# Nanobody substitutions at the interface with a chemotaxis protein

Target, a chemotaxis protein or one domain of it: MKLEGMILDDSDIIQETKTDRGTGQQIQIGKLNLITTNPTSTIEVKIGTDLWNGGEGGKILKQFIGKRMNFEVEYKAFSFGNDEGKHVSLTGFHLFALPESNK

Starting nanobody (VHH): DVQLQESGGGLVQAGGSLRLSCAASGSTDRLYVWGWWRQAPGKEREFVARILDYTVTYLADSVKGRFTISIDSAENTLALQMNRLKPEDTAVYYCFAVRRRFYWGQGTQVTVSS

Backbone model:
């Protein structure tokens, strides 16, 4: 689906570190805070390892700061316990594809 | 509809200070985001600062420690206090707001001479 919004600043493109369930390795993922108007809100969009790509996804997203545009997202509604018994939630919007450059 | 009008721009020496104001009118009782963007000649617009839902402030890294943003609810105005100004701060400063739409002011020129 498409989510219309705007990235306002570099601080709205955030790197996070998580432990991968399958390998136990620490991996880098991203988080994007979008300002939307329909509804009027801040909507968090999670960015998986593939699209975050060690931070390169964030650099691509920075090119779109200040631009009102559609972001390709997928809504996922699930959570699970990890091997340590802690609750982990992936519920919410996830980035489906990086925006394409205008150039 | 919301109308935004900036004031307080001008010419200032490097190291000086300016205070910008943005008056809001129309259906403006509570804006979700209220803030400032700037645009230097030949460059794209750059985020400066915002207040989210009258509670949390955000400032661009380039202005942290030098600029302060605040709302005067009684006068329904947003202020940007700009201290230790640098020539790089030279730009047109636009007030912007979010409530069901994005709203933009006409801009106020800030020129910082070296």
């Amino acid at each position: 689906m498409k989510l219309e919004g705007m990235i306002l600043d570099d601080s709205d493109i955030i790197q996070e570190t998580k432990t991968d369930r399958g390998t136990g390795q620490q991996i880098q993922i991203g988080k994007l805070n979008l300002i939307t108007t329909n509804p009027t809100s801040t909507i968090e969009v999670k960015i998986g390892t593939d699209l975050w790509n060690g931070g390169e996804g964030g650099k691509i997203l920075k090119q779109f700061i200040g631009k009102r545009m559609n972001f390709e997202v997928e809504y996922k509604a699930f959570s699970f316990g990890n091997d340590e018994g802690k609750h982990v939630s992936l519920t919410g919007f996830h980035l489906f594809a990086l925006p394409e450059s205008n150039k | 509809d919301v109308q935004l009008q900036e004031s307080g721009g001008g010419l200032v020496q490097a190291g000086g200070s300016l205070r910008l104001s943005c008056a809001a009118s129309g259906s403006t009782d509570r804006l979700y985001v209220w803030g400032w963007w700037r645009q230097a000649p030949g460059k794209e617009r750059e985020f400066v600062a915002r207040i989210l839902d009258y509670t949390v402030t955000y400032l661009a890294d380039s202005v942290k420690g030098r600029f302060t943003i605040s709302i005067d609810s009684a006068e329904n105005t947003l202020a940007l206090q700009m201290n230790r100004l640098k020539p790089e701060d030279t730009a047109v400063y636009y007030c912007f707001a979010v409530r069901r739409r994005f709203y933009w002011g006409q801009g106020t020129q800030v020129t910082v001479s070296s």

The site combined hydrophobic target residues (M6, L8, I35, I65) with a polar stretch (T40, S41, T42), acidic D9 and D12, and basic R68. Binder framework residues W37 and F47 lay against target L8, while the CDR loops spread across the site.

All structures were modelled, and every effect on binding was a computational judgement of the interface, not a measurement. Numbering is sequential along each chain, and residues belong to the binder unless marked as the target's.

## CDR1 and CDR3 around target I35

Round 1 introduced Y32H+F102Y, which was predicted to boost binding. In CDR1, H32 preserved the tyrosine's packing against target T40 and S41 and its hydrogen bonds to target T42. In CDR3, Y102 still rested on target M6, T37 and R68, but exchanged packing on target I35 for a hydrogen bond to its backbone, plausibly through the added hydroxyl. A backbone hydrogen bond to target T40 also shifted from R100 to R99. Neither substitution could be credited alone, and both entered the baseline.

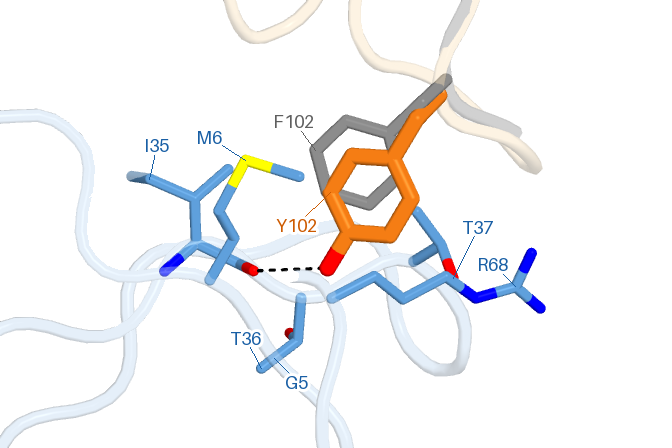
F102Y beside target M6, I35, T37 and R68, with the old side chain gray, the new one orange and target residues blue. Dashes in these pictures mark polar contacts in a single prediction; only those that persist from model to model count as bonds in the text.

In round 2, the CDR1 substitution V33M ranked far worse than the baseline. Valine had fitted against target L8 and I35, whereas the variant could not be placed reliably. The longer methionine may have been too large for that space, and V33 stayed.

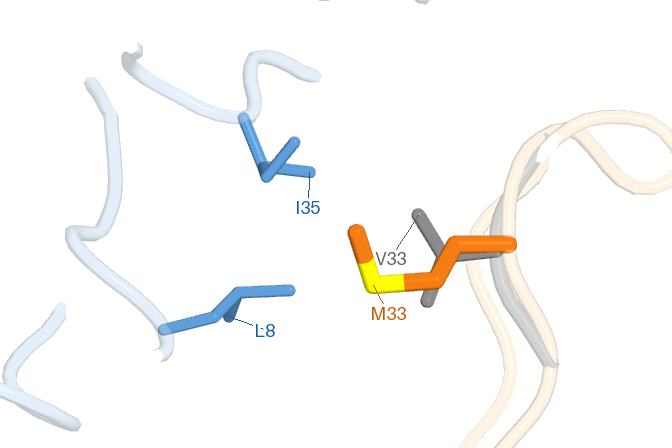
V33M overlaid on the earlier pose, with target L8 and I35.

## CDR2 and CDR3 near target L8 and T42

L52M+F96L, in round 3, was expected to reduce affinity and was dropped. In CDR2, L52 had only grazed target T42, and methionine merely brushed target I35 and T42. In CDR3, F96 had packed against target L8, which leucine scarcely reached, and W37 also lost its contact with target G66. Thinner hydrophobic packing was a likely cause, although the substitutions were not separated.

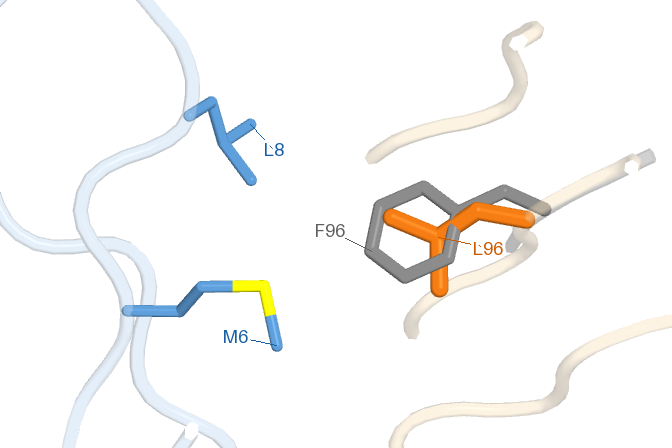
F96L with target M6 and L8.

Round 4 tested F96M alone, and it was far inferior by the score. No dependable binding mode emerged, suggesting that a flexible hydrophobic chain could not replace the flat ring against target L8. F96 was retained.

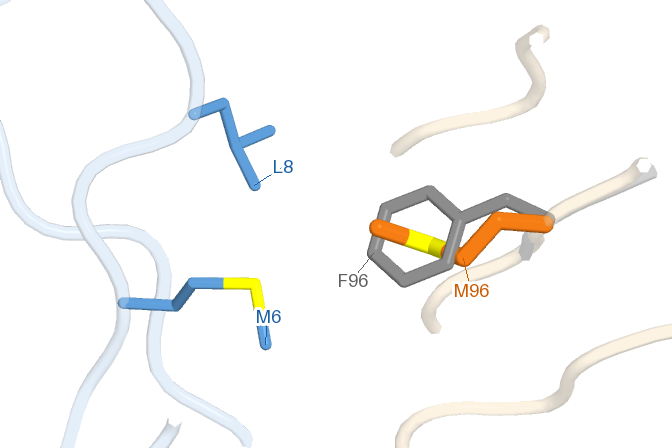
F96M beside target M6 and L8.

The CDR2 substitution R50K was predicted to diminish binding in round 5. Arginine had packed on target L8 and formed a salt bridge with target D12. Lysine kept that bridge but left target L8 to pack and pair with target D9, while Y58 settled against target S11. These additions apparently did not make up for arginine's fit, so R50 remained.

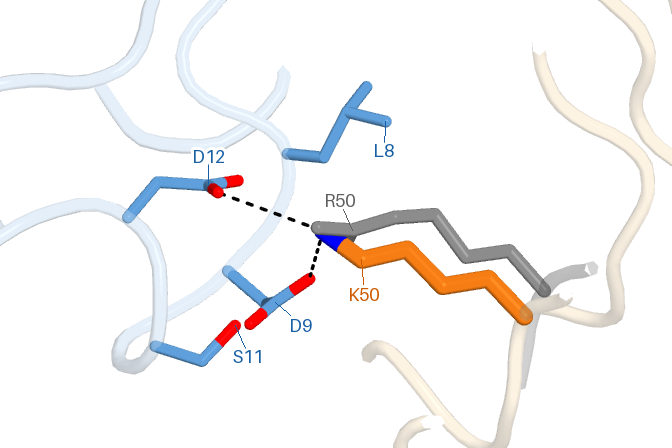
R50K among target L8, D9, S11 and D12.

In round 6, L52E+R99E ranked better and became the baseline. E52 turned a marginal contact with target T42 into a hydrogen bond, a natural pairing for a carboxylate and threonine. Position 99 in CDR3 bonded to target T40 through its backbone both before and after. The new bond, the more negative charge, or both could have been responsible.

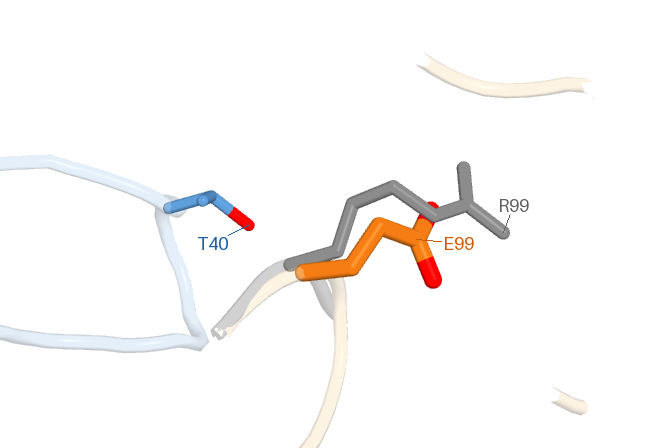
R99E next to target T40.

Round 7 combined R50L+E52Q, which was expected to reduce affinity sharply and was discarded. The variant had no credible placement. Leucine could not reproduce the salt bridge from R50 to target D12, whereas glutamine could in principle still bond to target T42. That pointed to position 50, without excluding a cost at 52.

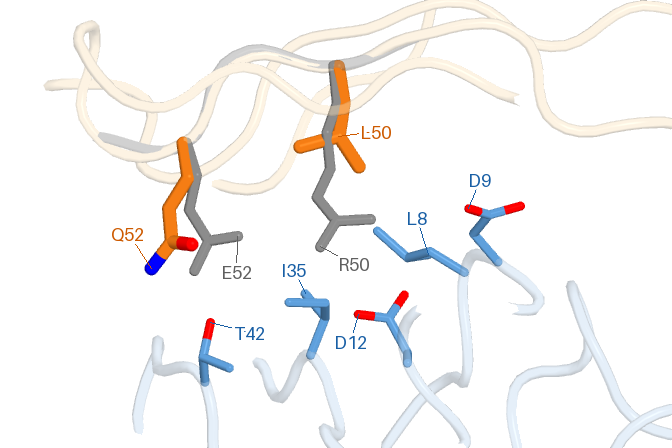
R50L+E52Q superimposed on the earlier pose, with target L8, D9, D12, I35 and T42.

## The loops facing target T40–T42 and R68

E52I+Y102G ranked far worse in round 8 and was not kept. Isoleucine removed the polar group that bonded to target T42, and glycine removed the side chain that spanned target M6, I35, T37 and R68. Either loss might explain why the model found no convincing arrangement.

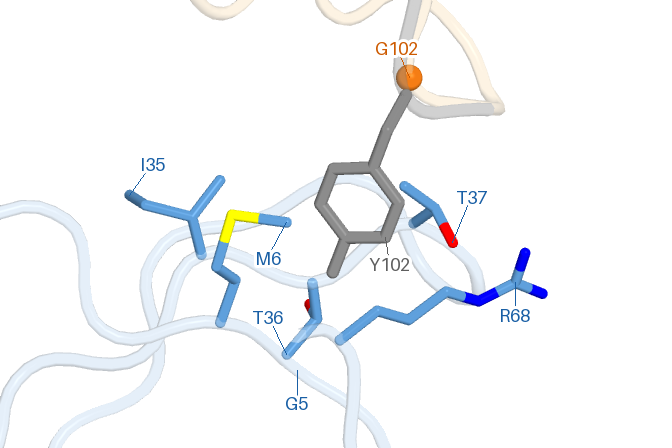
Y102G laid onto the earlier pose, with target M6, I35, T37 and R68.

In round 9, H32L was predicted to diminish binding greatly. The baseline histidine lay against target T40 and S41, and hydrogen-bonded to the backbone of target S41 and T42 and to the latter's side chain. Leucine's side chain offers no such bonds, which probably contributed to the uncertain pose. H32 stayed.

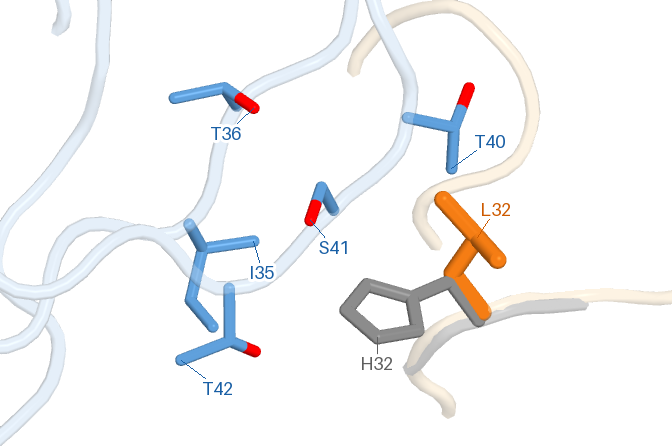
H32L overlaid on the earlier pose, near target T40, S41 and T42.

H32Q, in round 10, was also far inferior by the score and was set aside. Although glutamine can donate and accept hydrogen bonds, it gave no reliable complex. Since both tyrosine and histidine had engaged target T40–T42, this stretch seemed to suit a polar ring rather than polarity alone.

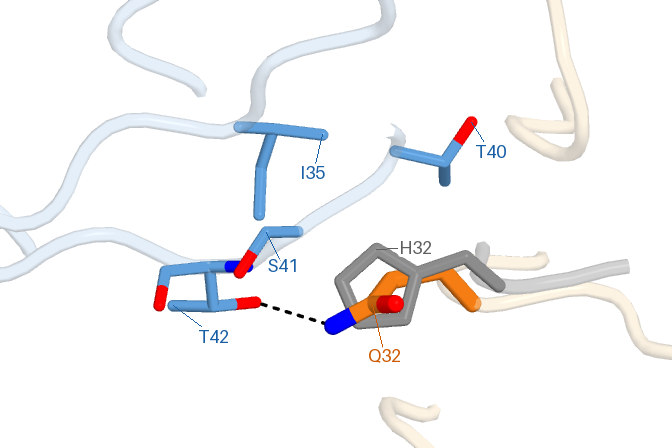
H32Q with target I35, T40, S41 and T42.

Round 11 brought R101D in CDR3, which was expected to enhance affinity. Arginine had made only glancing contact with target T37, while aspartate formed a salt bridge with target R68. Because the substitution came alone, complementing that positive charge was a well-supported explanation. D101 joined the baseline.

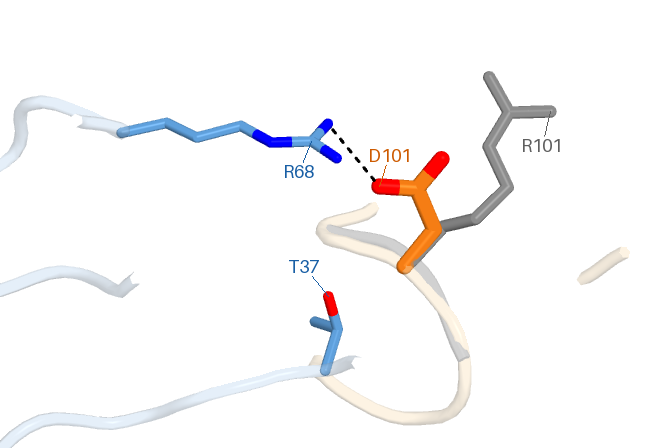
R101D with target T37 and R68.

With Y102V, round 12 ranked far worse. Valine still met target R68 but lost the packing on target M6 and T37 and the hydrogen bond to the backbone of target I35. V33 also lost contact with target L8. A short side chain apparently could not cover this surface, and Y102 was retained.

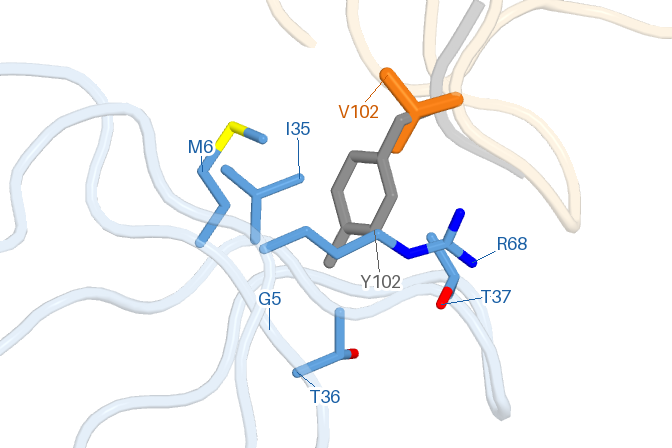
Y102V beside target M6, I35, T37 and R68.

R100Y+D101L was predicted to diminish binding substantially in round 13, leaving the baseline unchanged. R100 had only skimmed target T37 and T40, whereas D101 had paired with target R68. The variant could not be positioned with confidence. Losing the salt bridge was a plausible cause, though the tyrosine may have contributed.

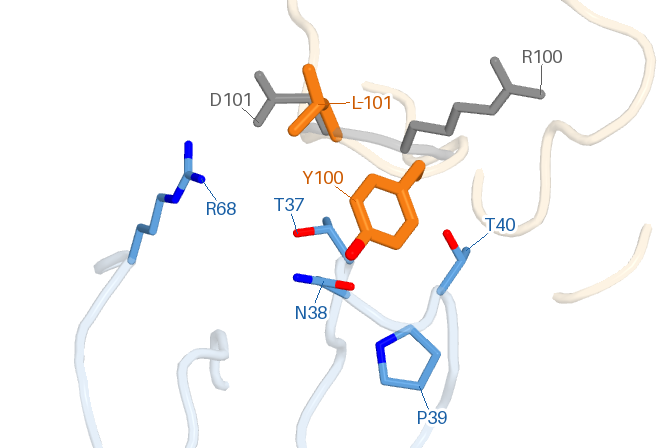
R100Y+D101L superimposed on the earlier pose, with target T37, T40 and R68.

## The edge at target D9 and S11

In round 14, F96Y was expected to reduce affinity markedly and was rejected. The binder adopted a different pose, in which residue 96 packed and hydrogen-bonded with target D9 instead of resting on target L8. The hydroxyl may have been poorly tolerated in the original hydrophobic setting.

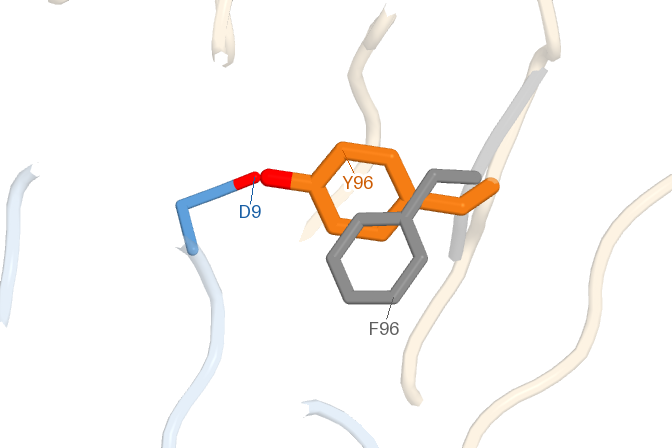
F96Y and target D9, with the old binder laid onto the new pose.

Round 15, Y58L+V98N, was far inferior by the score and was not carried forward. Y58 in CDR2 had barely reached target S11, while V98 in CDR3 had packed against target I35. The variant lacked a trustworthy pose, possibly because polar asparagine was a poor partner for isoleucine.

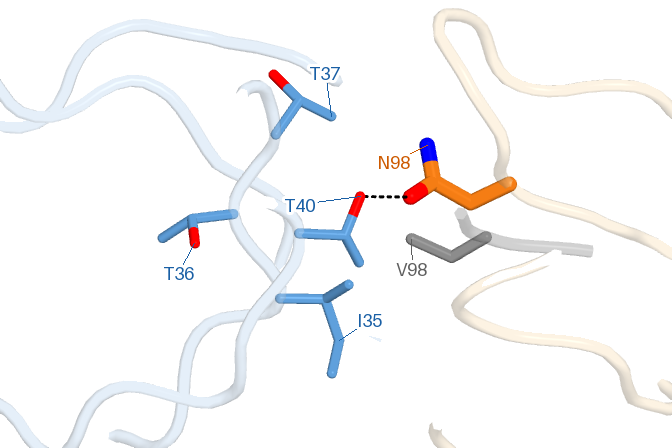
V98N with target I35, T36, T37 and T40.

Y58T ranked about the same in round 16, and the baseline stood. Threonine lightly touched target D9 as well as S11, and V33 lost its packing on target L8. This tolerance at position 58 suggested that V98N had driven the preceding result, although Y58L was never tested alone.

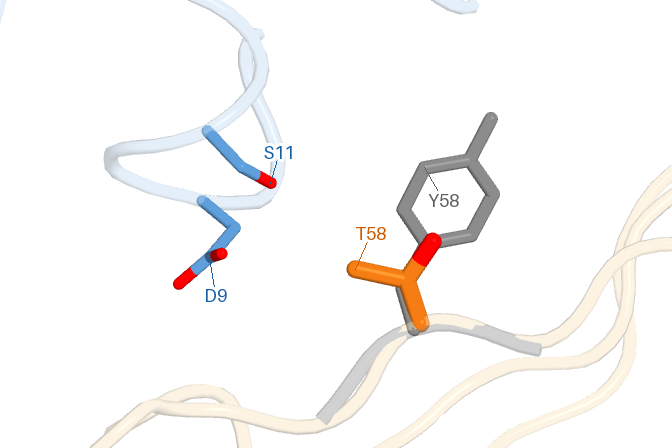
Y58T near target D9 and S11.

## The whole interface

The best design carried Y32H+L52E+R99E+R101D+F102Y. It ranked far better than the start, and its predicted interface was moderately confident.

Final sequence: DVQLQESGGGLVQAGGSLRLSCAASGSTDRLHVWGWWRQAPGKEREFVARIEDYTVTYLADSVKGRFTISIDSAENTLALQMNRLKPEDTAVYYCFAVERDYYWGQGTQVTVSS

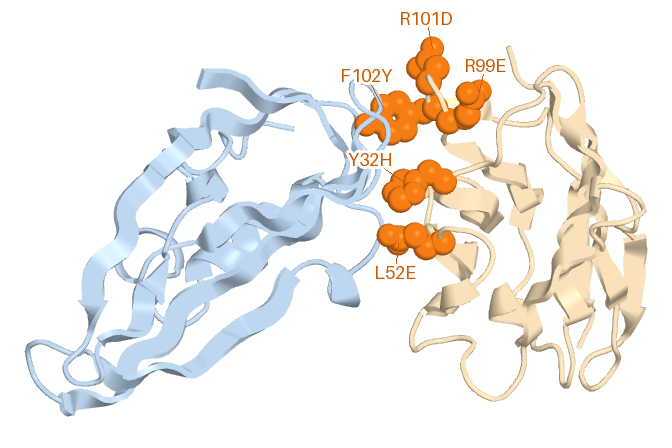
The final complex, with the target pale blue, the binder pale orange and side chains that differ from the start as orange spheres.

The predictions favored a closely fitted hydrophobic center: W37, F47 and F96 around target L8, and compact V33 and V98 against target I35. Around it, they favored a polar ring at 32 for target T40–T42, arginine at 50 to reach target L8 and D12, and tyrosine at 102 to combine broad packing with a bond to the target backbone. Aspartate at 101 suited target R68. Glutamate at 52 appeared to suit target T42, though it was introduced only alongside E99, and position 58 tolerated threonine.

The predictions disfavored lengthening residue 33, replacing F96 with an aliphatic or hydroxyl-bearing side chain, and removing the rings at 32 or 102. Paired substitutions also argued, less directly, against neutralizing 50 or 101 and against making 98 polar. New polar contacts were not enough when they came at the expense of packing on target L8.